# A nanobody against a KTSC domain

The surface this nanobody covers combines a short loop rich in glycine and small polar residues, strands bearing aromatic and basic side chains, an acidic turn and a polar helix. It belongs to a KTSC domain-containing protein from Burkholderiaceae.

Target sequence: MQPYRNVAGNSGVTAFEILRDGIRVRFADGRTYLYTYRESGRTHVEQMKQRARAGRGLSSYISQTHVPYADKTDRRHD

Starting nanobody: QVQLVESGGGLVQPGRSLRLSCAASGYSISGDLFAWYRQAPGKQRELVASILGYDRTNYADSVKGRFTISRDNGKNTVYLQMNSLKPEDTAVYYCNVNGRGYWGQGTQVTVSS

Predicted starting complex, target first:
Amino acid sequence: MQPYRNVAGNSGVTAFEILRDGIRVRFADGRTYLYTYRESGRTHVEQMKQRARAGRGLSSYISQTHVPYADKTDRRHD
Amino acid sequence: QVQLVESGGGLVQPGRSLRLSCAASGYSISGDLFAWYRQAPGKQRELVASILGYDRTNYADSVKGRFTISRDNGKNTVYLQMNSLKPEDTAVYYCNVNGRGYWGQGTQVTVSS
């Protein structure tokens, strides 16, 4: 995963990974969410990619639009 | 700069409930990921619960079904409702916003007969 720049300094997102048909997003609580065209919708995924690359607005987009995710994992013992 | 203050801890018997509060001093918090962590003596700090926005919650397996994280409509207070407390829940509880490295003093929860 690559670091999320967090330009404003107020985001809970720490890292992301751009995939062909999705995006993976890691939050500061150690949770990682997978968003895919199939489960999340192409429009949401592309909006999230744009914000991830920009380093701003990703977390607020997710929370305000309630984007459904395809998978959720946690990092234990990290 | 935001200062987070935890409250609501105490000494209680097993099976009882406590409600923890986390409030920001001074002004509204602009973050959207709130979490409660706990640290017992001799153990690493562990995630207990988190809330993204107002309704996307996550819980540690050890507290699922017993603890509930919530946030008020004013954006400044996050709660942890702890039901059916067990001795293994004994710890100092800390709140955190957006994974910031600042950790306050926390609030002690002791569950003992």

All structures and outcomes here are computed, and none has been confirmed by experiment. Residues are numbered sequentially along each chain, not by an antibody scheme. Each round makes one substitution in the parent, the best design so far.

## CDR2 and its flanks

What does G53I do in the middle of CDR2? It is predicted to impair binding. The binder's G53 only grazes target S63, and with isoleucine the complex has no reliable modelled arrangement. A branched side chain may crowd the target's helix, or the loop may need glycine's flexibility.

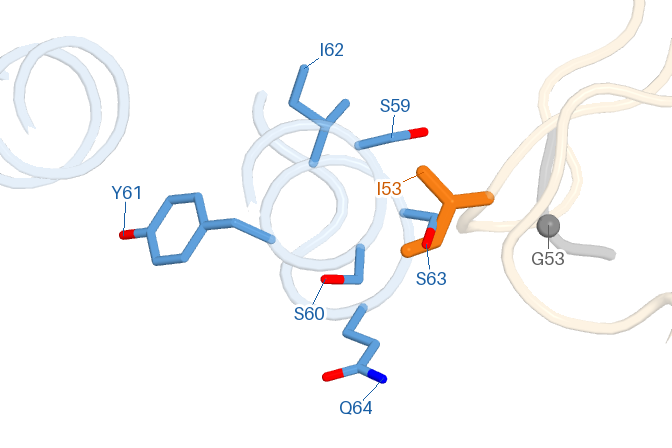
G53I laid onto the parent's pose near target S59, S60, Y61, I62, S63 and Q64, with the old side chain gray, the new one orange and target residues blue. The close-ups each come from a single predicted structure, whose polar contacts are dashed; only those that persist from model to model count as bonds in the text.

How does S50G fare at the base of CDR2? Predicted binding is greatly reduced. The binder's S50 rests against target D29 and hydrogen-bonds to it, whereas the glycine variant cannot be placed with confidence. Removing the hydroxyl probably deprives the acidic residue of a partner.

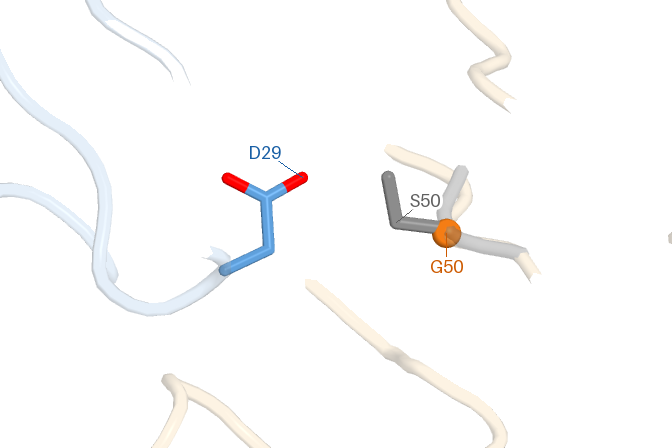
S50G laid onto the parent's pose, beside target D29.

What about Y59D, at the far end of CDR2? The predicted effect is negative. The binder's Y59 makes only glancing contact with target R31. Aspartate might seem a good match for arginine, but the variant's placement is uncertain, and so faint an original contact does not explain the loss.

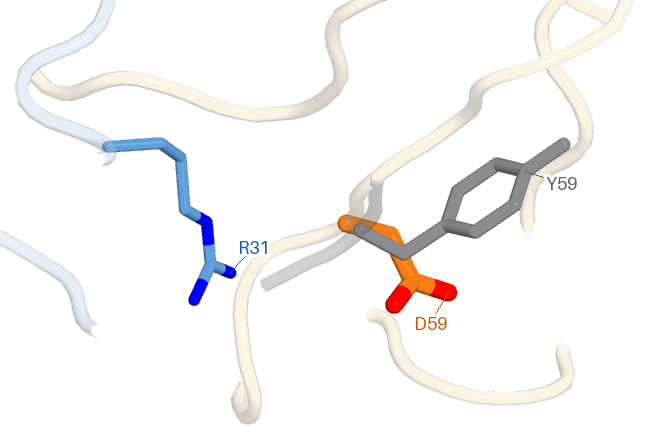
Y59D with target R31.

What happens with D55L in the CDR2 turn? The variant is expected to be a much weaker binder. The binder's D55 just brushes target H66, and the leucine version finds no dependable position. Leucine's branched shape may suit this turn poorly, though the contacts cannot establish that. The starting design remains the parent.

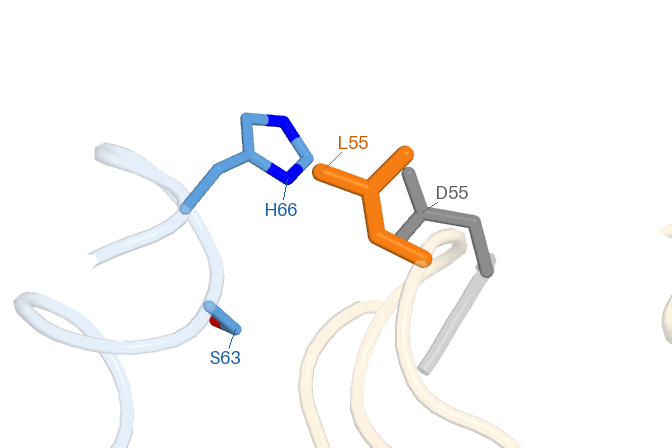
D55L laid onto the parent's pose, near target S63 and H66.

## Between CDR1 and CDR2

What follows from I29S in CDR1? Predicted binding is improved, and this variant becomes the parent. The binder's I29 has no lasting contact with the target, and serine only skims target S60. The larger changes are next door: binder S30 gains a hydrogen bond to target Q64 and the backbone of binder G31 gains one to target S59, while binder D32 loses its own to S59. The smaller residue seems to let CDR1 settle differently against the helix.

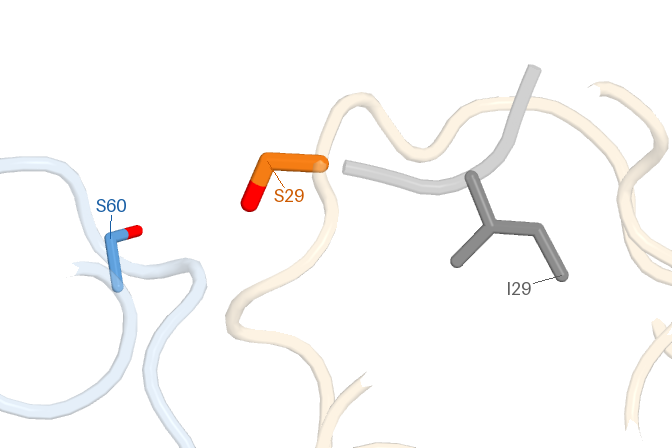
I29S near target S60, with the old binder laid onto the new pose.

How does L33A, at the end of CDR1, compare? It is predicted to be very harmful. The binder's L33 lies against target F27, A28 and D29, and with alanine no convincing complex emerges. A methyl group presumably falls short of the surface that leucine covers.

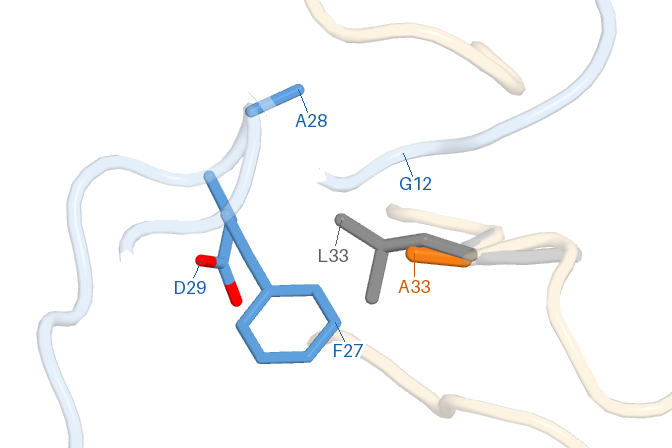
L33A laid onto the parent's pose, with target G12, F27, A28 and D29.

What does S50R bring to CDR2? The predicted effect is strongly negative. Arginine could in principle pair with target D29, the hydrogen-bond partner of binder S50, but the variant has no well-defined docking. Together with the glycine result, this suggests a site that needs a compact hydrogen-bonding group and lacks room for a long one.

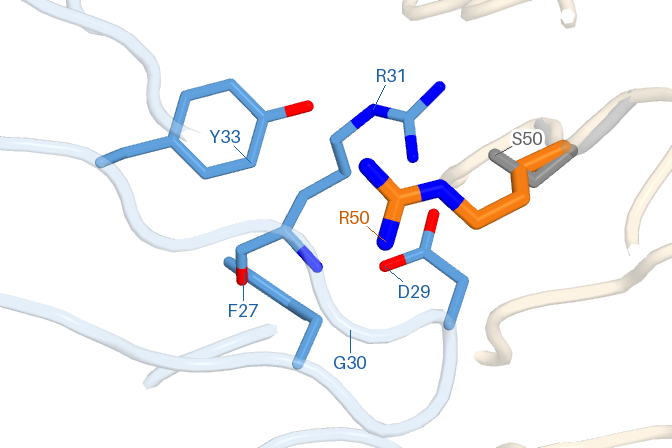
S50R laid onto the parent's pose, among target F27, D29, G30, R31 and Y33.

## CDR3 and the target's short loop

What is the effect of N98D in CDR3? It is predicted to impair binding. The binder's N98 sits against target S11 and G12 and hydrogen-bonds to the backbone of N10 and G12. Aspartate stays on this loop, but bonds to the backbone of S11 and G12. CDR1 also reverts: binder S30 and G31 lose their bonds to the helix, and D32 regains its bond to target S59. Asparagine's amide, which both donates and accepts hydrogen bonds, may fit here better than a carboxylate that only accepts.

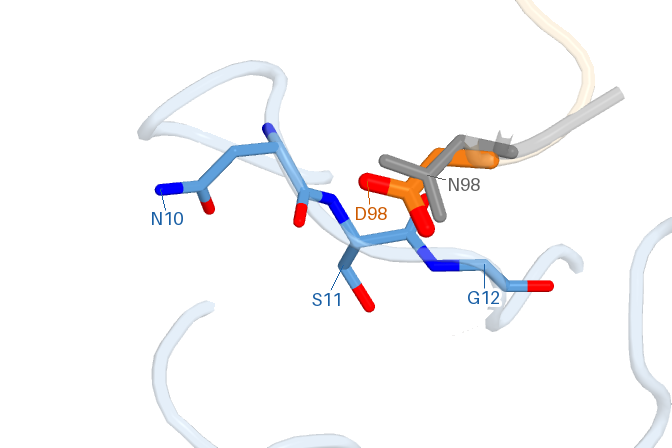
N98D with target N10, S11 and G12.

And the opposite charge, N98R? Predicted binding is sharply reduced. The close fit of binder N98 to the target's loop gives way to a complex too uncertain to interpret. Arginine is probably too long here, and the two variants together point to a short, neutral amide.

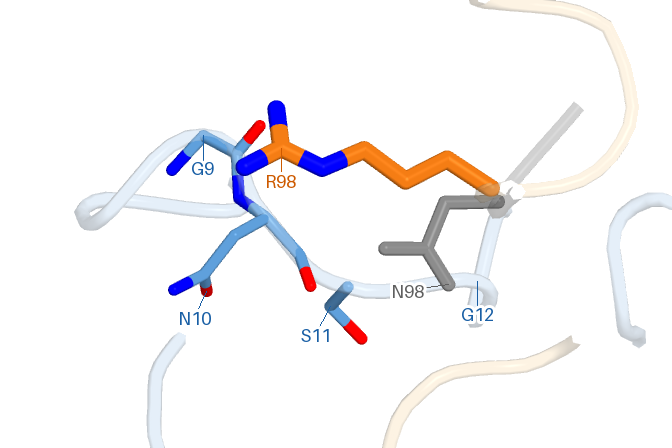
N98R laid onto the parent's pose, with target G9, N10, S11 and G12.

## The CDR1 loop

How does G31Y play out in CDR1? It is predicted to impair binding severely. The binder's G31 uses its backbone to hydrogen-bond to target S59, and the tyrosine variant adopts no trustworthy binding position. A ring may obstruct this close approach or disturb a conformation that glycine permits.

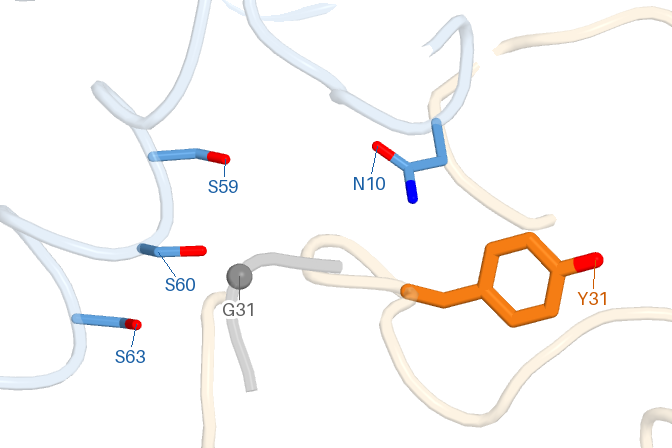
G31Y laid onto the parent's pose, near target N10, S59, S60 and S63.

What does the neighboring substitution D32N do? It is predicted to be helpful and is carried forward alongside I29S. Aspartate and asparagine alike make only light contact with target N10. Elsewhere, binder R56 gains packing against target Y33, while binder L33 loses contact with F27. Removing a charge with no evident partner may make this spot easier to bury, but the local contacts show no clear cause.

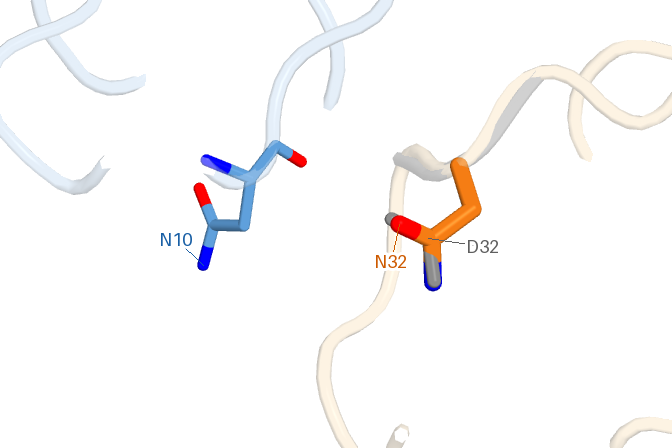
D32N with target N10.

What if S29I restores the original CDR1 residue in this new parent? The variant is expected to bind far more weakly. Neither residue at binder position 29 holds a persistent target contact here, yet binder D55 loses a hydrogen bond to target H66 that is present in the parent. Serine is thus favored in both backgrounds, probably through an indirect effect on loop shape.

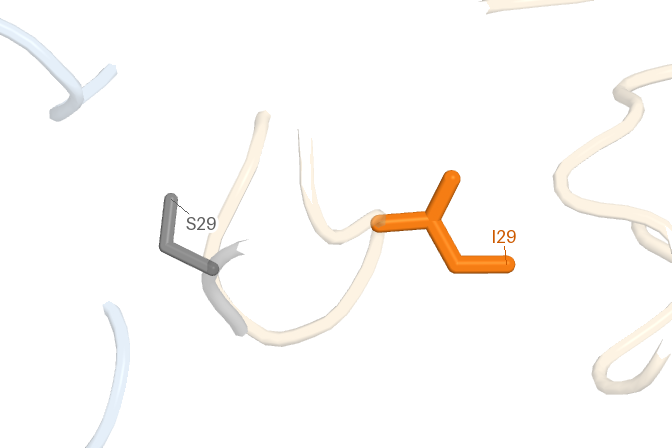
S29I with the old binder laid onto the new pose and no target residue close enough to be drawn.

## Across CDR2 and CDR3

How does L52N fare in CDR2? The predicted effect is large and negative. The binder's L52 nestles against target F27 and S63, while the asparagine variant is not reliably positioned. Although similar in size, a polar amide is likely a poor replacement for hydrocarbon beside an aromatic ring.

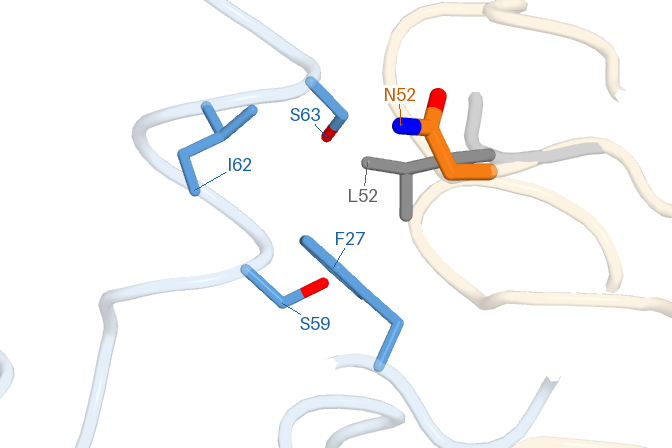
L52N laid onto the parent's pose, with target F27, S59, I62 and S63.

What does R100K change in CDR3? Predicted binding is essentially unchanged, so the parent stays. The binder's R100 is only in marginal contact with target G9, whereas lysine hydrogen-bonds to its backbone. Either long, positive side chain appears acceptable, and a new hydrogen bond need not bring a net gain.

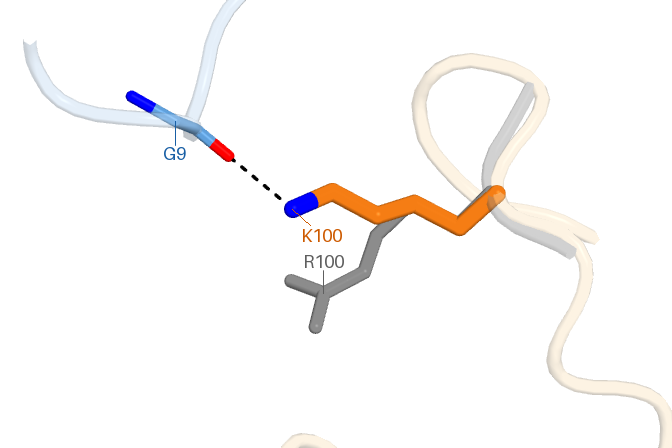
R100K with target G9.

## CDR1 beside the helix and turn

What comes of G31S in CDR1? Predicted binding is reduced. The backbone bond from binder G31 to target S59 disappears, and serine merely brushes target N10. Binder N58 gains a hydrogen bond to target R31, which evidently does not compensate. Even a small side chain seems to unsettle this part of the loop.

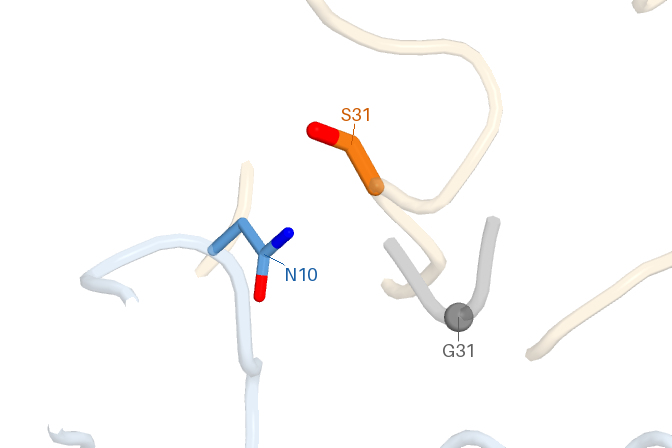
G31S near target N10, with the old binder laid onto the new pose.

And G31A, which adds only a methyl group? It is predicted to be very harmful. Alanine keeps the backbone bond to target S59 and adds packing against S60, but binder D55 loses its bond to target H66. Keeping the S59 bond is therefore not enough. With tyrosine, serine and alanine all disfavored, glycine's backbone freedom or lack of bulk probably matters, though the contacts do not explain why alanine costs more than serine.

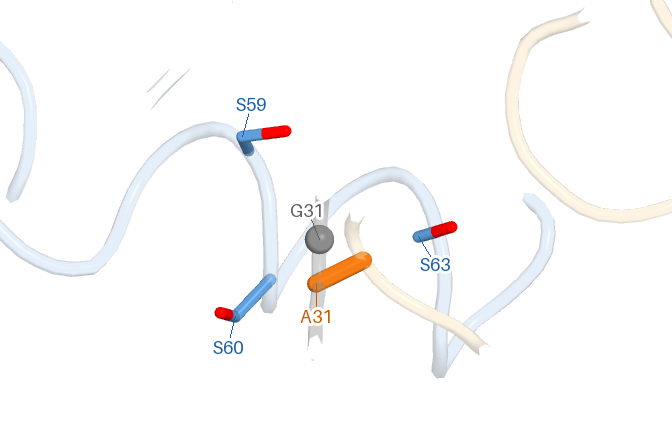
G31A with target S59, S60 and S63.

What does L33N do at the end of CDR1? It is expected to make a much weaker binder. In this parent, binder L33 presses against target A28 and D29, and asparagine leaves the binding geometry unresolved. Since alanine also fares badly, the position appears to need both leucine's size and its nonpolar character.

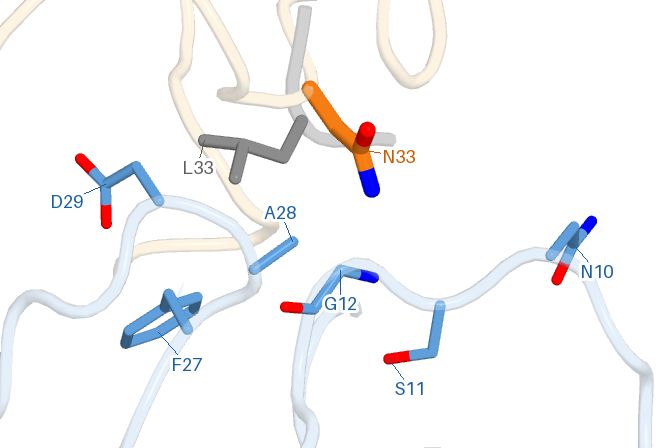
L33N with target N10, S11, G12, F27, A28 and D29.

## The turn and base of CDR2

How does D55M compare in CDR2? It is predicted to be harmless, with no clear gain, and is not kept. The hydrogen bond from binder D55 to target H66 is replaced by methionine packing against that residue. Binder G31 gains a backbone-to-backbone bond with target G12 and binder R56 gains contact with F27, while binder N98 loses its bond to the N10 backbone. A negative charge is apparently dispensable. Flexible methionine may adapt where branched leucine cannot, although leucine was tried in an earlier parent.

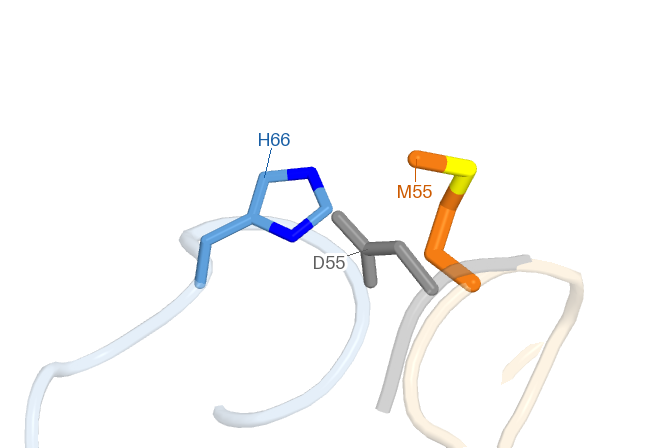
D55M with target H66.

What is the effect of S50T at the base of CDR2? It is predicted to improve binding and is kept. Like serine, threonine lies against target D29 and hydrogen-bonds to it. Binder G31 gains the backbone bond with target G12, binder R56 reaches F27, and binder N98 loses its bond to the N10 backbone. Those same shifts accompany D55M without benefit, so they are unlikely to be the whole explanation. Threonine's extra methyl may fill space or steady the hydroxyl, while avoiding arginine's length.

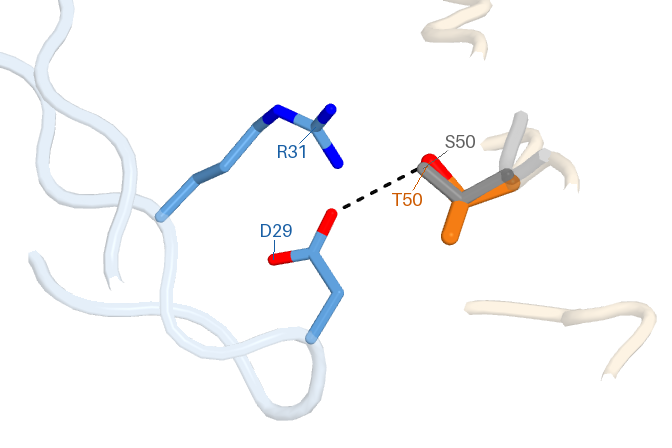
S50T with target D29 and R31.

## The whole interface

The best design is I29S + D32N + S50T. It is expected to be a much stronger binder than the starting nanobody, and its interface is modelled with confidence.

Final nanobody: QVQLVESGGGLVQPGRSLRLSCAASGYSSSGNLFAWYRQAPGKQRELVATILGYDRTNYADSVKGRFTISRDNGKNTVYLQMNSLKPEDTAVYYCNVNGRGYWGQGTQVTVSS

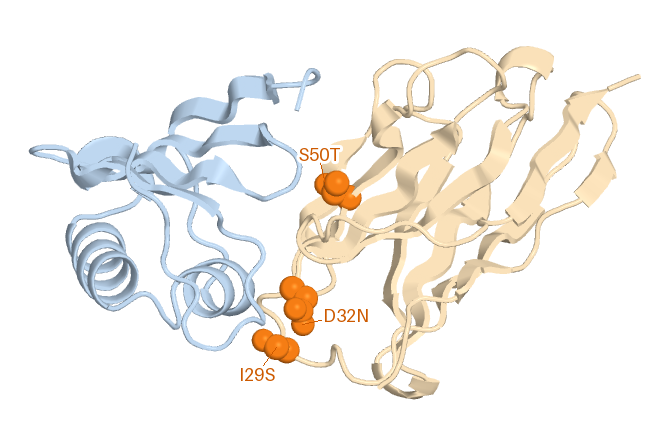
The final complex, with the target pale blue, the binder pale orange and the side chains that differ from the start as orange spheres.

Around target F27, A28 and D29, the predictions favor leucine at binder positions 33 and 52 and a compact hydroxyl-bearing residue at 50, with threonine ahead of serine. Shrinking L33, making either leucine polar, or putting glycine or arginine at 50 carries a large predicted cost.

Along the target's helix and short loop, they favor serine at binder position 29, glycine at 31 and neutral asparagine at 32 and 98. In the final model, binder G31 bonds through its backbone to target G12 and S59, binder S30 bonds to S63 and Q64, and binder N98 bonds to the G12 backbone.

On the target's strands, binder R56 packs against F27 and Y33 and hydrogen-bonds to Y35, while binder N58 lies against R31 and bonds to Y33 and K72. These look important, but neither position was varied, nor were binder S30 and framework L47, which touches target D29.

The predictions allow some choice at the edges, with aspartate or methionine at binder position 55 and arginine or lysine at 100. They favor keeping binder G53 and Y59, and avoiding isoleucine at 29, a side chain at 31, leucine at 55 and a charge at 98.